The starting design is a nanobody that lies along a helix of its target, an EscE/YscE/SsaE family type III secretion needle protein co-chaperone from Gammaproteobacteria (possibly a single domain of it). All structures and binding effects described here are computed, not measured.

Target sequence: MARTERSFTSEIPDMTDVNDEPWFSTQQQLIDDERGVERDALLQKLADSARSVKRQMDAGVTPGEFARLDKLRLGLEAATDVVASVWRRHHPA

Starting nanobody, numbered sequentially along the chain: QVQLVETGGGLVQPGGSLRLSCAASGFTLSNSARGWARQVPGKGLEWVSYISGSGYTHYQDSVKGRFTISRDNAKSTVYLQMNSLKPEDTAVYYCATLDYSASATDVDLSWGQGTQVTVSS

Modelled complex:
């Protein structure tokens, strides 16, 4: 097991936002997630968000809003891949 | 809040090489994913490559073996080395940074202005 990098972030999450789980906290959650429970929960939330983005795009939005949603669709695709890959990298067996 | 600036595009002959750079300002987290998407003329936007904060890399099948993504966190810069360029690589290339949370509904993306890459003899 690789030692968790202690100082790749110097900031503690804002106390009012502690439940929002900032990105650096999410990566540590995936590292600590031996059984894949947090991985599966994150992947489900990303899938729900992707469906919502698709519904909005299909509802006939302005060209500017479509461009924004299309970029978000790409972001959700990459986030999904990264979550799965970070988990797998840290749980090889 | 994050400002992304791409450089390194241009005109190159088939088989040539280019190195794209994307410098970020106002960005302090090294664990964000960074990447390159491209818009081929008359087509939609597609990922070319991205790299996570933990070092996982992804490449579109059509560029595997020819393109290499890397990052220099000390300079807040991501690079795309493009070798063996083909006319079908002609596109506007945009860099991006991706920040997301455990809630998975909060995907925050920043995009650069784009840099033109043209591969033509």
């Amino acid at each position: 097991m690789a030692r968790t990098e202690r100082s790749f972030t110097s900031e503690i999450p804002d106390m009012t936002d502690v439940n929002d789980e900032p990105w650096f906290s999410t990566q540590q959650q995936l590292i600590d997630d031996e059984r894949g429970v947090e991985r599966d929960a994150l992947l489900q939330k990303l899938a729900d968000s992707a469906r919502s983005v698709k519904r909005q795009m299909d509802a006939g939005v302005t060209p500017g809003e479509f461009a924004r949603l299309d970029k978000l669709r790409l972001g959700l695709e990459a986030a999904t891949d990264v979550v799965a890959s970070v988990w797998r990298r840290h749980h090889p067996a | 809040q994050v400002q992304l600036v791409e450089t390194g595009g241009g005109l190159v002959q088939p088989g040539g090489s280019l190195r794209l750079s994307c410098a970020a300002s106002g960005f302090t987290l090294s664990n964000s994913a960074r990447g390159w998407a491209r818009q081929v003329p008359g087509k939609g936007l597609e990922w070319v490559s991205y790299i996570s904060g933990s070092g996982y890399t992804h490449y579109q099948d059509s560029v595997k073996g020819r393109f290499t993504i890397s990052r220099d966190n000390a300079k807040s810069t991501v690079y795309l080395q493009m070798n063996s360029l083909k006319p079908e690589d002609t596109a506007v290339y945009y860099c991006a940074t991706l920040d997301y949370s455990a809630s998975a509904t909060d995907v925050d993306l920043s995009w650069g202005q784009g840099t033109q890459v043209t591969v033509s003899s």

The binder's framework residues L45, W47 and W111 cover the target's K71, L74 and A78. Further along that helix, Y50 and Y56 of CDR2 both hydrogen-bond to the target's D81. CDR3 lays L98, V107 and L109 against the stretch from L72 to A79, and reaches the target's W23 and T26 with Y100 and A102. Each design below makes swaps in the parent, meaning the best design so far.

## Design 1: A33V

Against the target, the A33V form is predicted to perform better than the parent. The CDR1 alanine has no lasting contact, whereas valine reaches the target's V82. Its extra methyl groups plausibly fill a hydrophobic gap, although the binder also shifts position. A33V is carried forward.

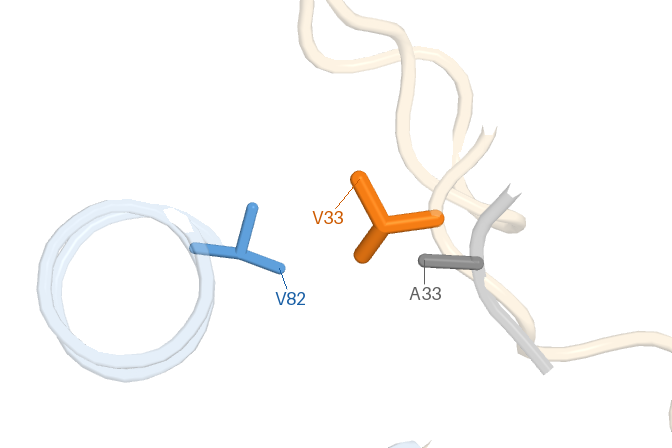
A33V beside the target's V82, with the old side chain gray, the new one orange and target residues blue. Only one of the repeated predictions is pictured each time, with dashes for its possible hydrogen bonds; the text goes by what most predictions agree on, which may be fewer bonds.

## Design 2: Y56K

It seems that Y56K, when placed in the parent, is highly unfavorable to predicted binding. The CDR2 tyrosine hydrogen-bonds to the target's D81 and rests against D81 and S85, while the lysine variant cannot be placed reliably. Lysine might pair with an aspartate, but its flexible chain is probably a poor substitute for a ring that holds a hydroxyl in position.

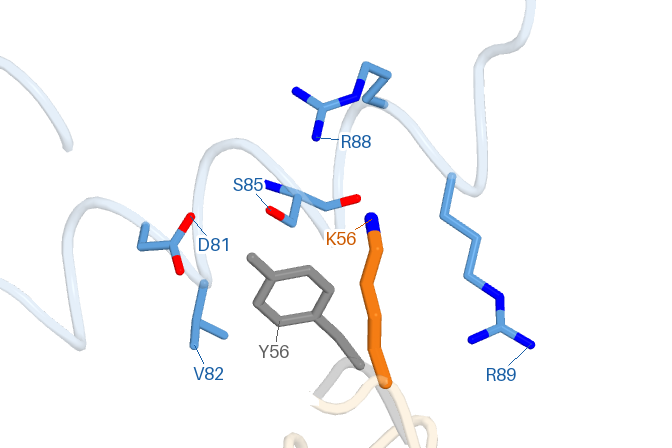
Y56K laid onto the parent's pose, near the target's D81, S85 and R89.

## Design 3: L98T/S101Y

With L98T/S101Y, the modelled association seems to deteriorate sharply. In the parent's CDR3, L98 covers the target's G75, A78 and A79, and S101 only grazes T26 and L42. No dependable binding arrangement emerges for the variant. Threonine brings a hydroxyl to a nonpolar patch and tyrosine adds considerable bulk, so either could be responsible.

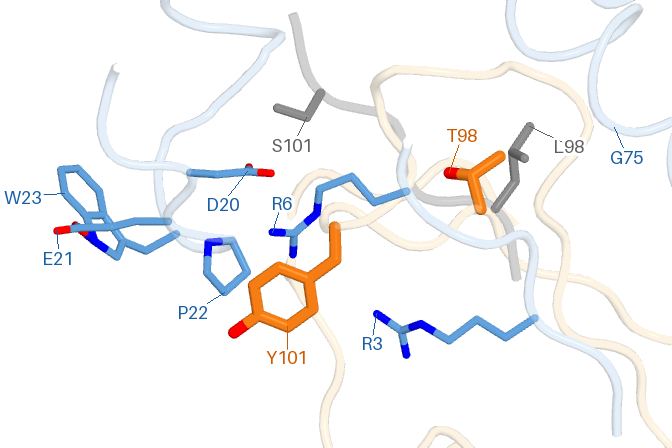
L98T/S101Y laid onto the parent's pose, with target residues including E21, W23 and G75.

## Design 4: Y56W/L109F

Predicted affinity following Y56W/L109F turns out lower. Tryptophan lies against the target's S85 and R89 but gives up the tyrosine's hydrogen bond to D81. In CDR3, F109 keeps the leucine's contact with G75 and adds A78. As the binder shifts, its L98 trades A78 for W23, S52 leaves V82, and Y100 stops resting against T26. The lost D81 bond is a plausible cost, though the two swaps cannot be separated.

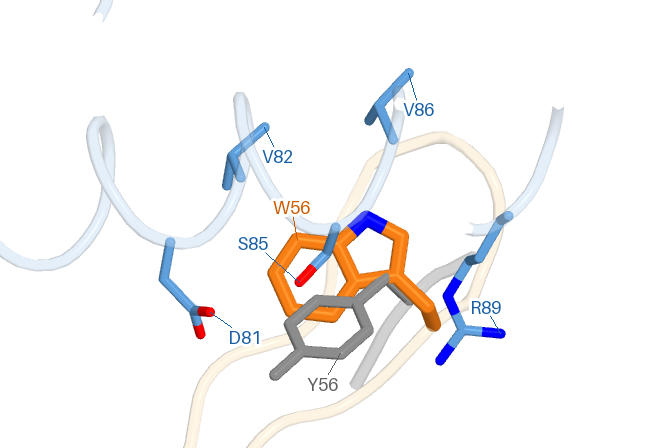
Y56W near the target's D81, S85 and R89.

## Design 5: G55Q

The G55Q form is predicted to perform on a par with the parent. Glycine and glutamine alike only brush the target's R89. This CDR2 position seems to lie at the rim, where a longer side chain fits but finds little to do. The parent keeps its glycine.

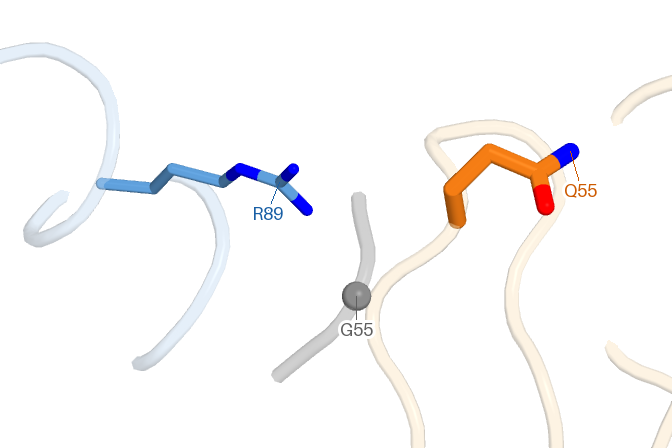
G55Q beside the target's R89.

## Design 6: Y50N

Y50N appears strongly unfavorable to modelled binding. The CDR2 tyrosine spans the target's A78, D81 and V82 and hydrogen-bonds to D81. With asparagine, the position of the binder becomes uncertain. Asparagine can form hydrogen bonds too, but it probably lacks both the reach and the broad nonpolar face this site needs.

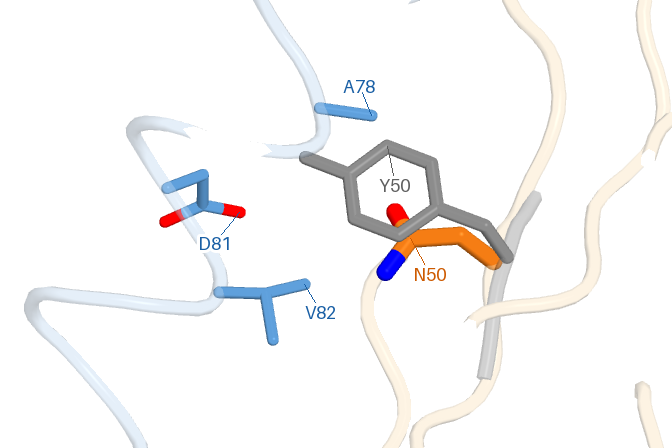
Y50N laid onto the parent's pose, facing the target's A78, D81 and V82.

## Design 7: Y50N/S54N

For Y50N/S54N, the computed consequence is that binding worsens greatly. Besides the contacts of Y50, the parent has hydrogen bonds from the backbone of S54 to the target's Q27 and R89. The variant has no trustworthy placement. Y50N alone already does this, so all we learn about S54N is that it does not compensate.

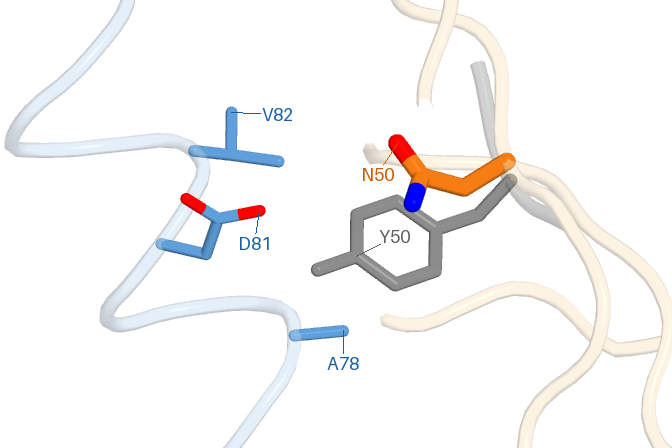
Y50N from this pair, laid onto the parent's pose by the target's A78, D81 and V82.

## Design 8: Y100F

With Y100F, the predicted association seems to hold. The CDR3 tyrosine touches the target's T26, L42 and V83, and its backbone hydrogen-bonds to T26. In a shifted pose, phenylalanine settles against A79 and V83 instead. The ring appears able to find hydrophobic partners with or without its hydroxyl. The parent retains Y100.

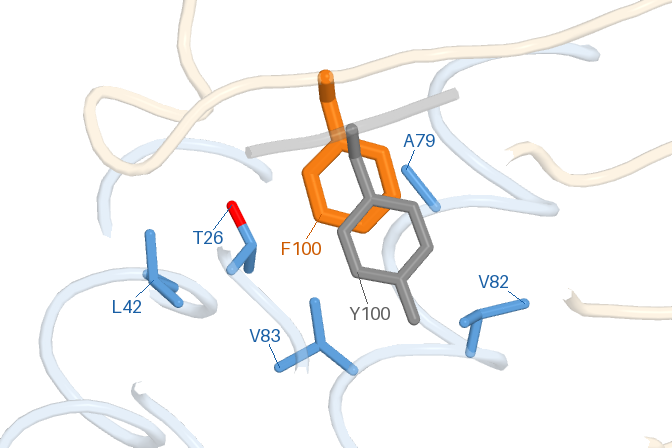
Y100F among the target's T26, L42, A79 and V83.

## Design 9: L98V

Expected affinity following L98V turns out higher. Leucine touches the target's G75, A78 and A79, while valine keeps only G75, so the contacts do not explain the gain. One possibility is that a hydrophobic side chain branched next to the backbone steadies the base of CDR3. L98V joins A33V in the parent.

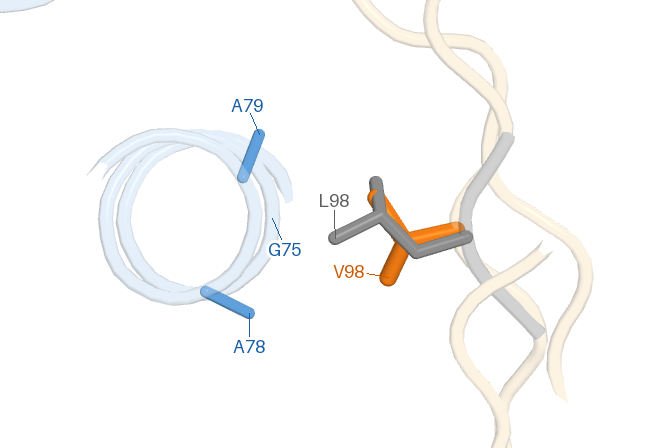
L98V opposite the target's G75, A78 and A79.

## Design 10: S103D

Against the target, the S103D form is predicted to perform worse than the parent. The CDR3 serine just skims the target's E21. Aspartate makes a backbone hydrogen bond to K45, and the binder's A104 gains contact with L46, but its Y100 loses V82. That lost hydrophobic contact may outweigh the gains, so a new hydrogen bond is no guarantee of improvement.

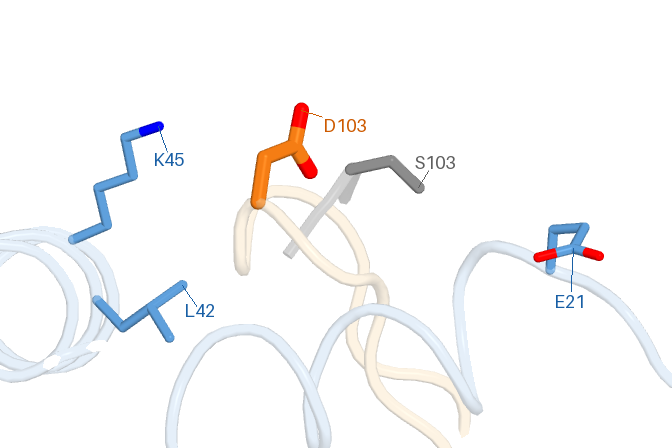
S103D near the target's E21, L42 and K45.

## Design 11: V98I

It seems that V98I, when placed in the parent, is inconsequential for predicted binding. Valine rests against the target's G75. With isoleucine, the backbone at this position hydrogen-bonds to W23, and the binder's L109 takes up contact with G75. Since isoleucine is as large as leucine but branches like valine, shape may matter more here than size. V98 stays.

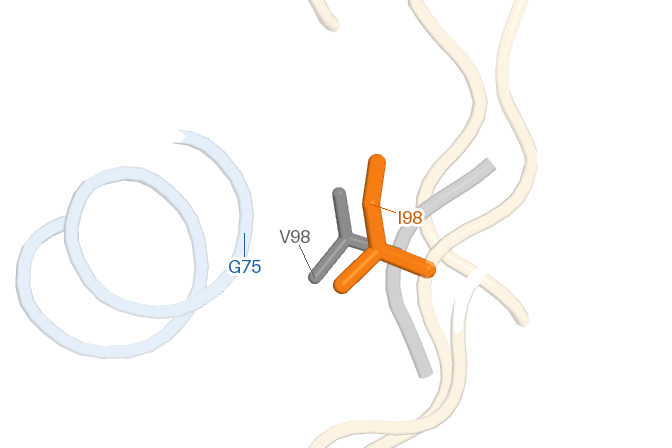
V98I beside the target's G75.

## Design 12: N31S

With N31S, computed binding holds. In this parent, the CDR1 asparagine only lightly meets the target's T26 and Q27. After a shift in pose, serine has a similarly faint contact with W23. Neither small polar residue seems to contribute much in this setting, and N31 is kept.

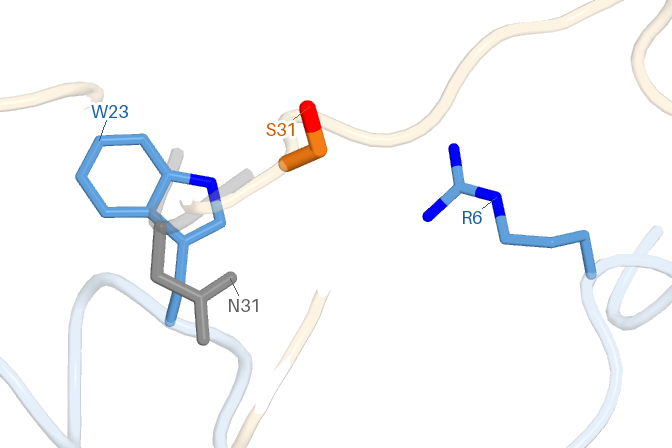
N31S near the target's R6 and W23, with the old binder laid onto the new pose.

## Design 13: S52R

With S52R, the modelled association seems to deteriorate severely. The small CDR2 serine sits against the target's V82, and the arginine variant finds no convincing fit. A long, charged side chain probably has too little room so close to the helix and gains nothing from a hydrophobic neighbor.

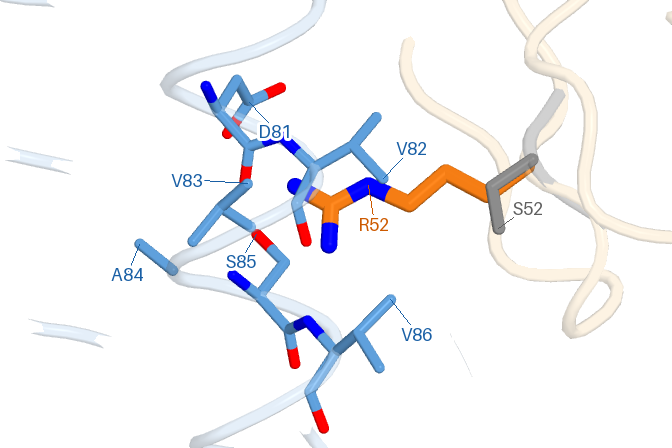
S52R laid onto the parent's pose, along the target's helix from D81 to V86.

## Design 14: H58E

Predicted affinity following H58E turns out far lower. The CDR2 histidine makes only glancing contact with the target's D81, yet glutamate leaves the complex without a reliable arrangement. A likely reason is repulsion from D81, which both CDR2 tyrosines use as a partner. Even a marginal position can be sensitive to charge.

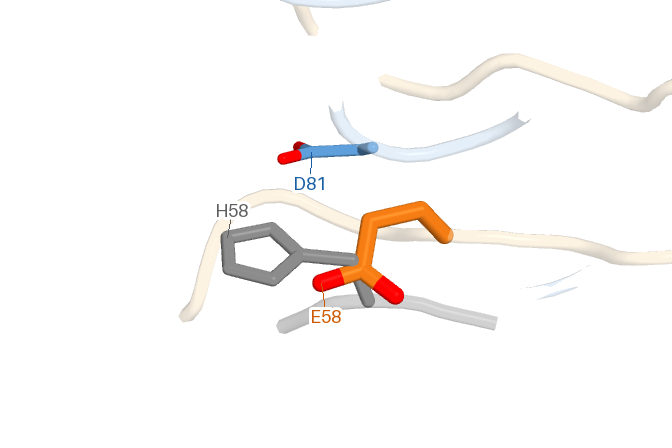
H58E beside the target's D81.

## Design 15: S103D/T105D

The S103D/T105D form is predicted to perform better than the parent. In CDR3, position 103 goes from skimming the target's E21 to having no persistent contact. Position 105 gives up a backbone hydrogen bond to the target's S49 and comes within faint reach of K45, and the pose shifts.

S103D alone is predicted to weaken this same parent, so T105D makes the difference in this pairing, though it is never tested by itself. Attraction to K45 may help, but such sparse contacts explain little. Both swaps are carried forward.

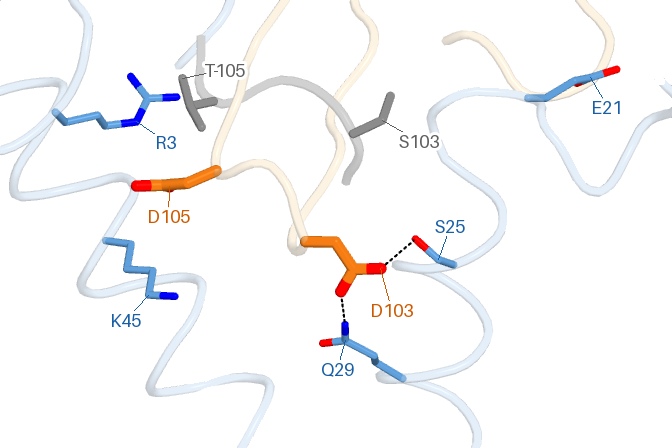
S103D/T105D with target residues including E21, Q29 and K45.

## Design 16: Y50N/S54Y

Y50N/S54Y, placed in the updated parent, seems very unfavorable to predicted binding. There Y50 still lies over the target's A78 and hydrogen-bonds to D81, while S54 hydrogen-bonds to R89 through both backbone and side chain. The variant cannot be positioned with any certainty. A new tyrosine at 54 apparently cannot replace the one removed at 50, and its own effect remains unknown.

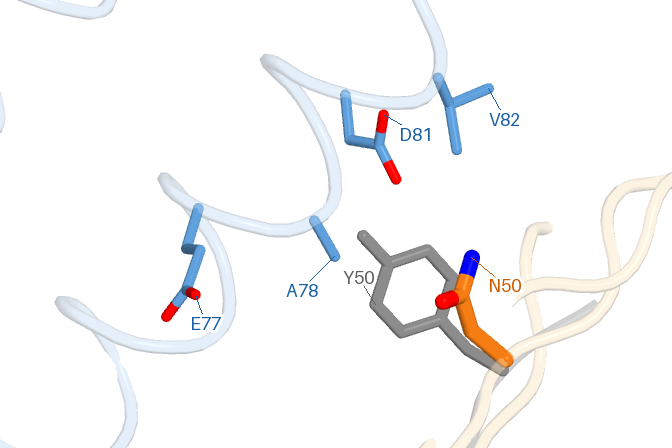
Y50N laid onto the parent's pose, near the target's E77, A78, D81 and V82.

## Design 17: G53S/L109F

For G53S/L109F, the computed consequence is that binding worsens considerably. In CDR2, serine gains a hydrogen bond to the target's Q27 where glycine had no regular contact. F109 touches L72 and G75 just as leucine does, but the binder's W111 loses contact with L74. The larger ring may crowd that framework contact, or CDR2 may need glycine's flexibility. Both designs containing L109F fare worse, but neither isolates it.

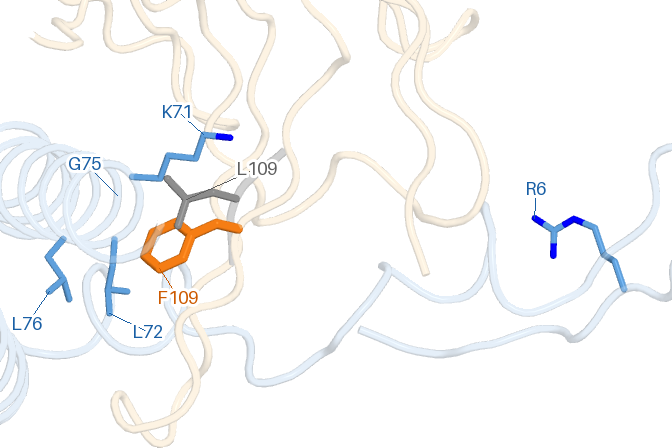
L109F near the target's K71, L72, G75 and L76.

## What this target wants

The best design overall is design 15, which carries A33V/L98V/S103D/T105D and is predicted to bind far better than the starting nanobody.

Final sequence: QVQLVETGGGLVQPGGSLRLSCAASGFTLSNSVRGWARQVPGKGLEWVSYISGSGYTHYQDSVKGRFTISRDNAKSTVYLQMNSLKPEDTAVYYCATVDYSADADDVDLSWGQGTQVTVSS

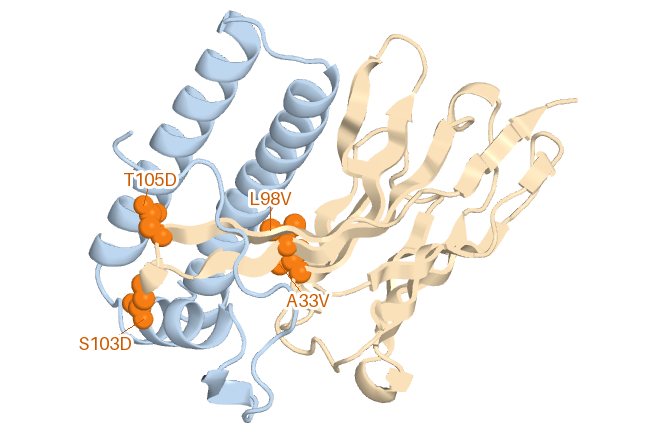
The final complex, with the target pale blue, the binder pale orange and side chains that differ from the start as orange spheres.

The predictions favor hydrophobic cover along the target's helix from K71 to V83. The binder's L45, W47 and W111 surround L74, while V107 and L109 lie against G75. Of these, only L109 is varied, and nothing supports enlarging it. Valine at 33 meets the target's W23 and V82, position 98 favors valine or isoleucine, and position 100 accepts tyrosine or phenylalanine. In the final model, F27, S30 and N31 of CDR1 also engage the target's loop residues between I12 and E21.

Around the target's D81, the predictions favor tyrosines at 50 and 56, each supplying a ring and a hydrogen bond, with a small residue at 52 and the existing serine at 54 facing R89. They argue against asparagine at 50, lysine at 56, arginine at 52 and glutamate at 58. Added negative charge is favored as the aspartate pair at 103 and 105, near the target's K45, but not at 103 alone.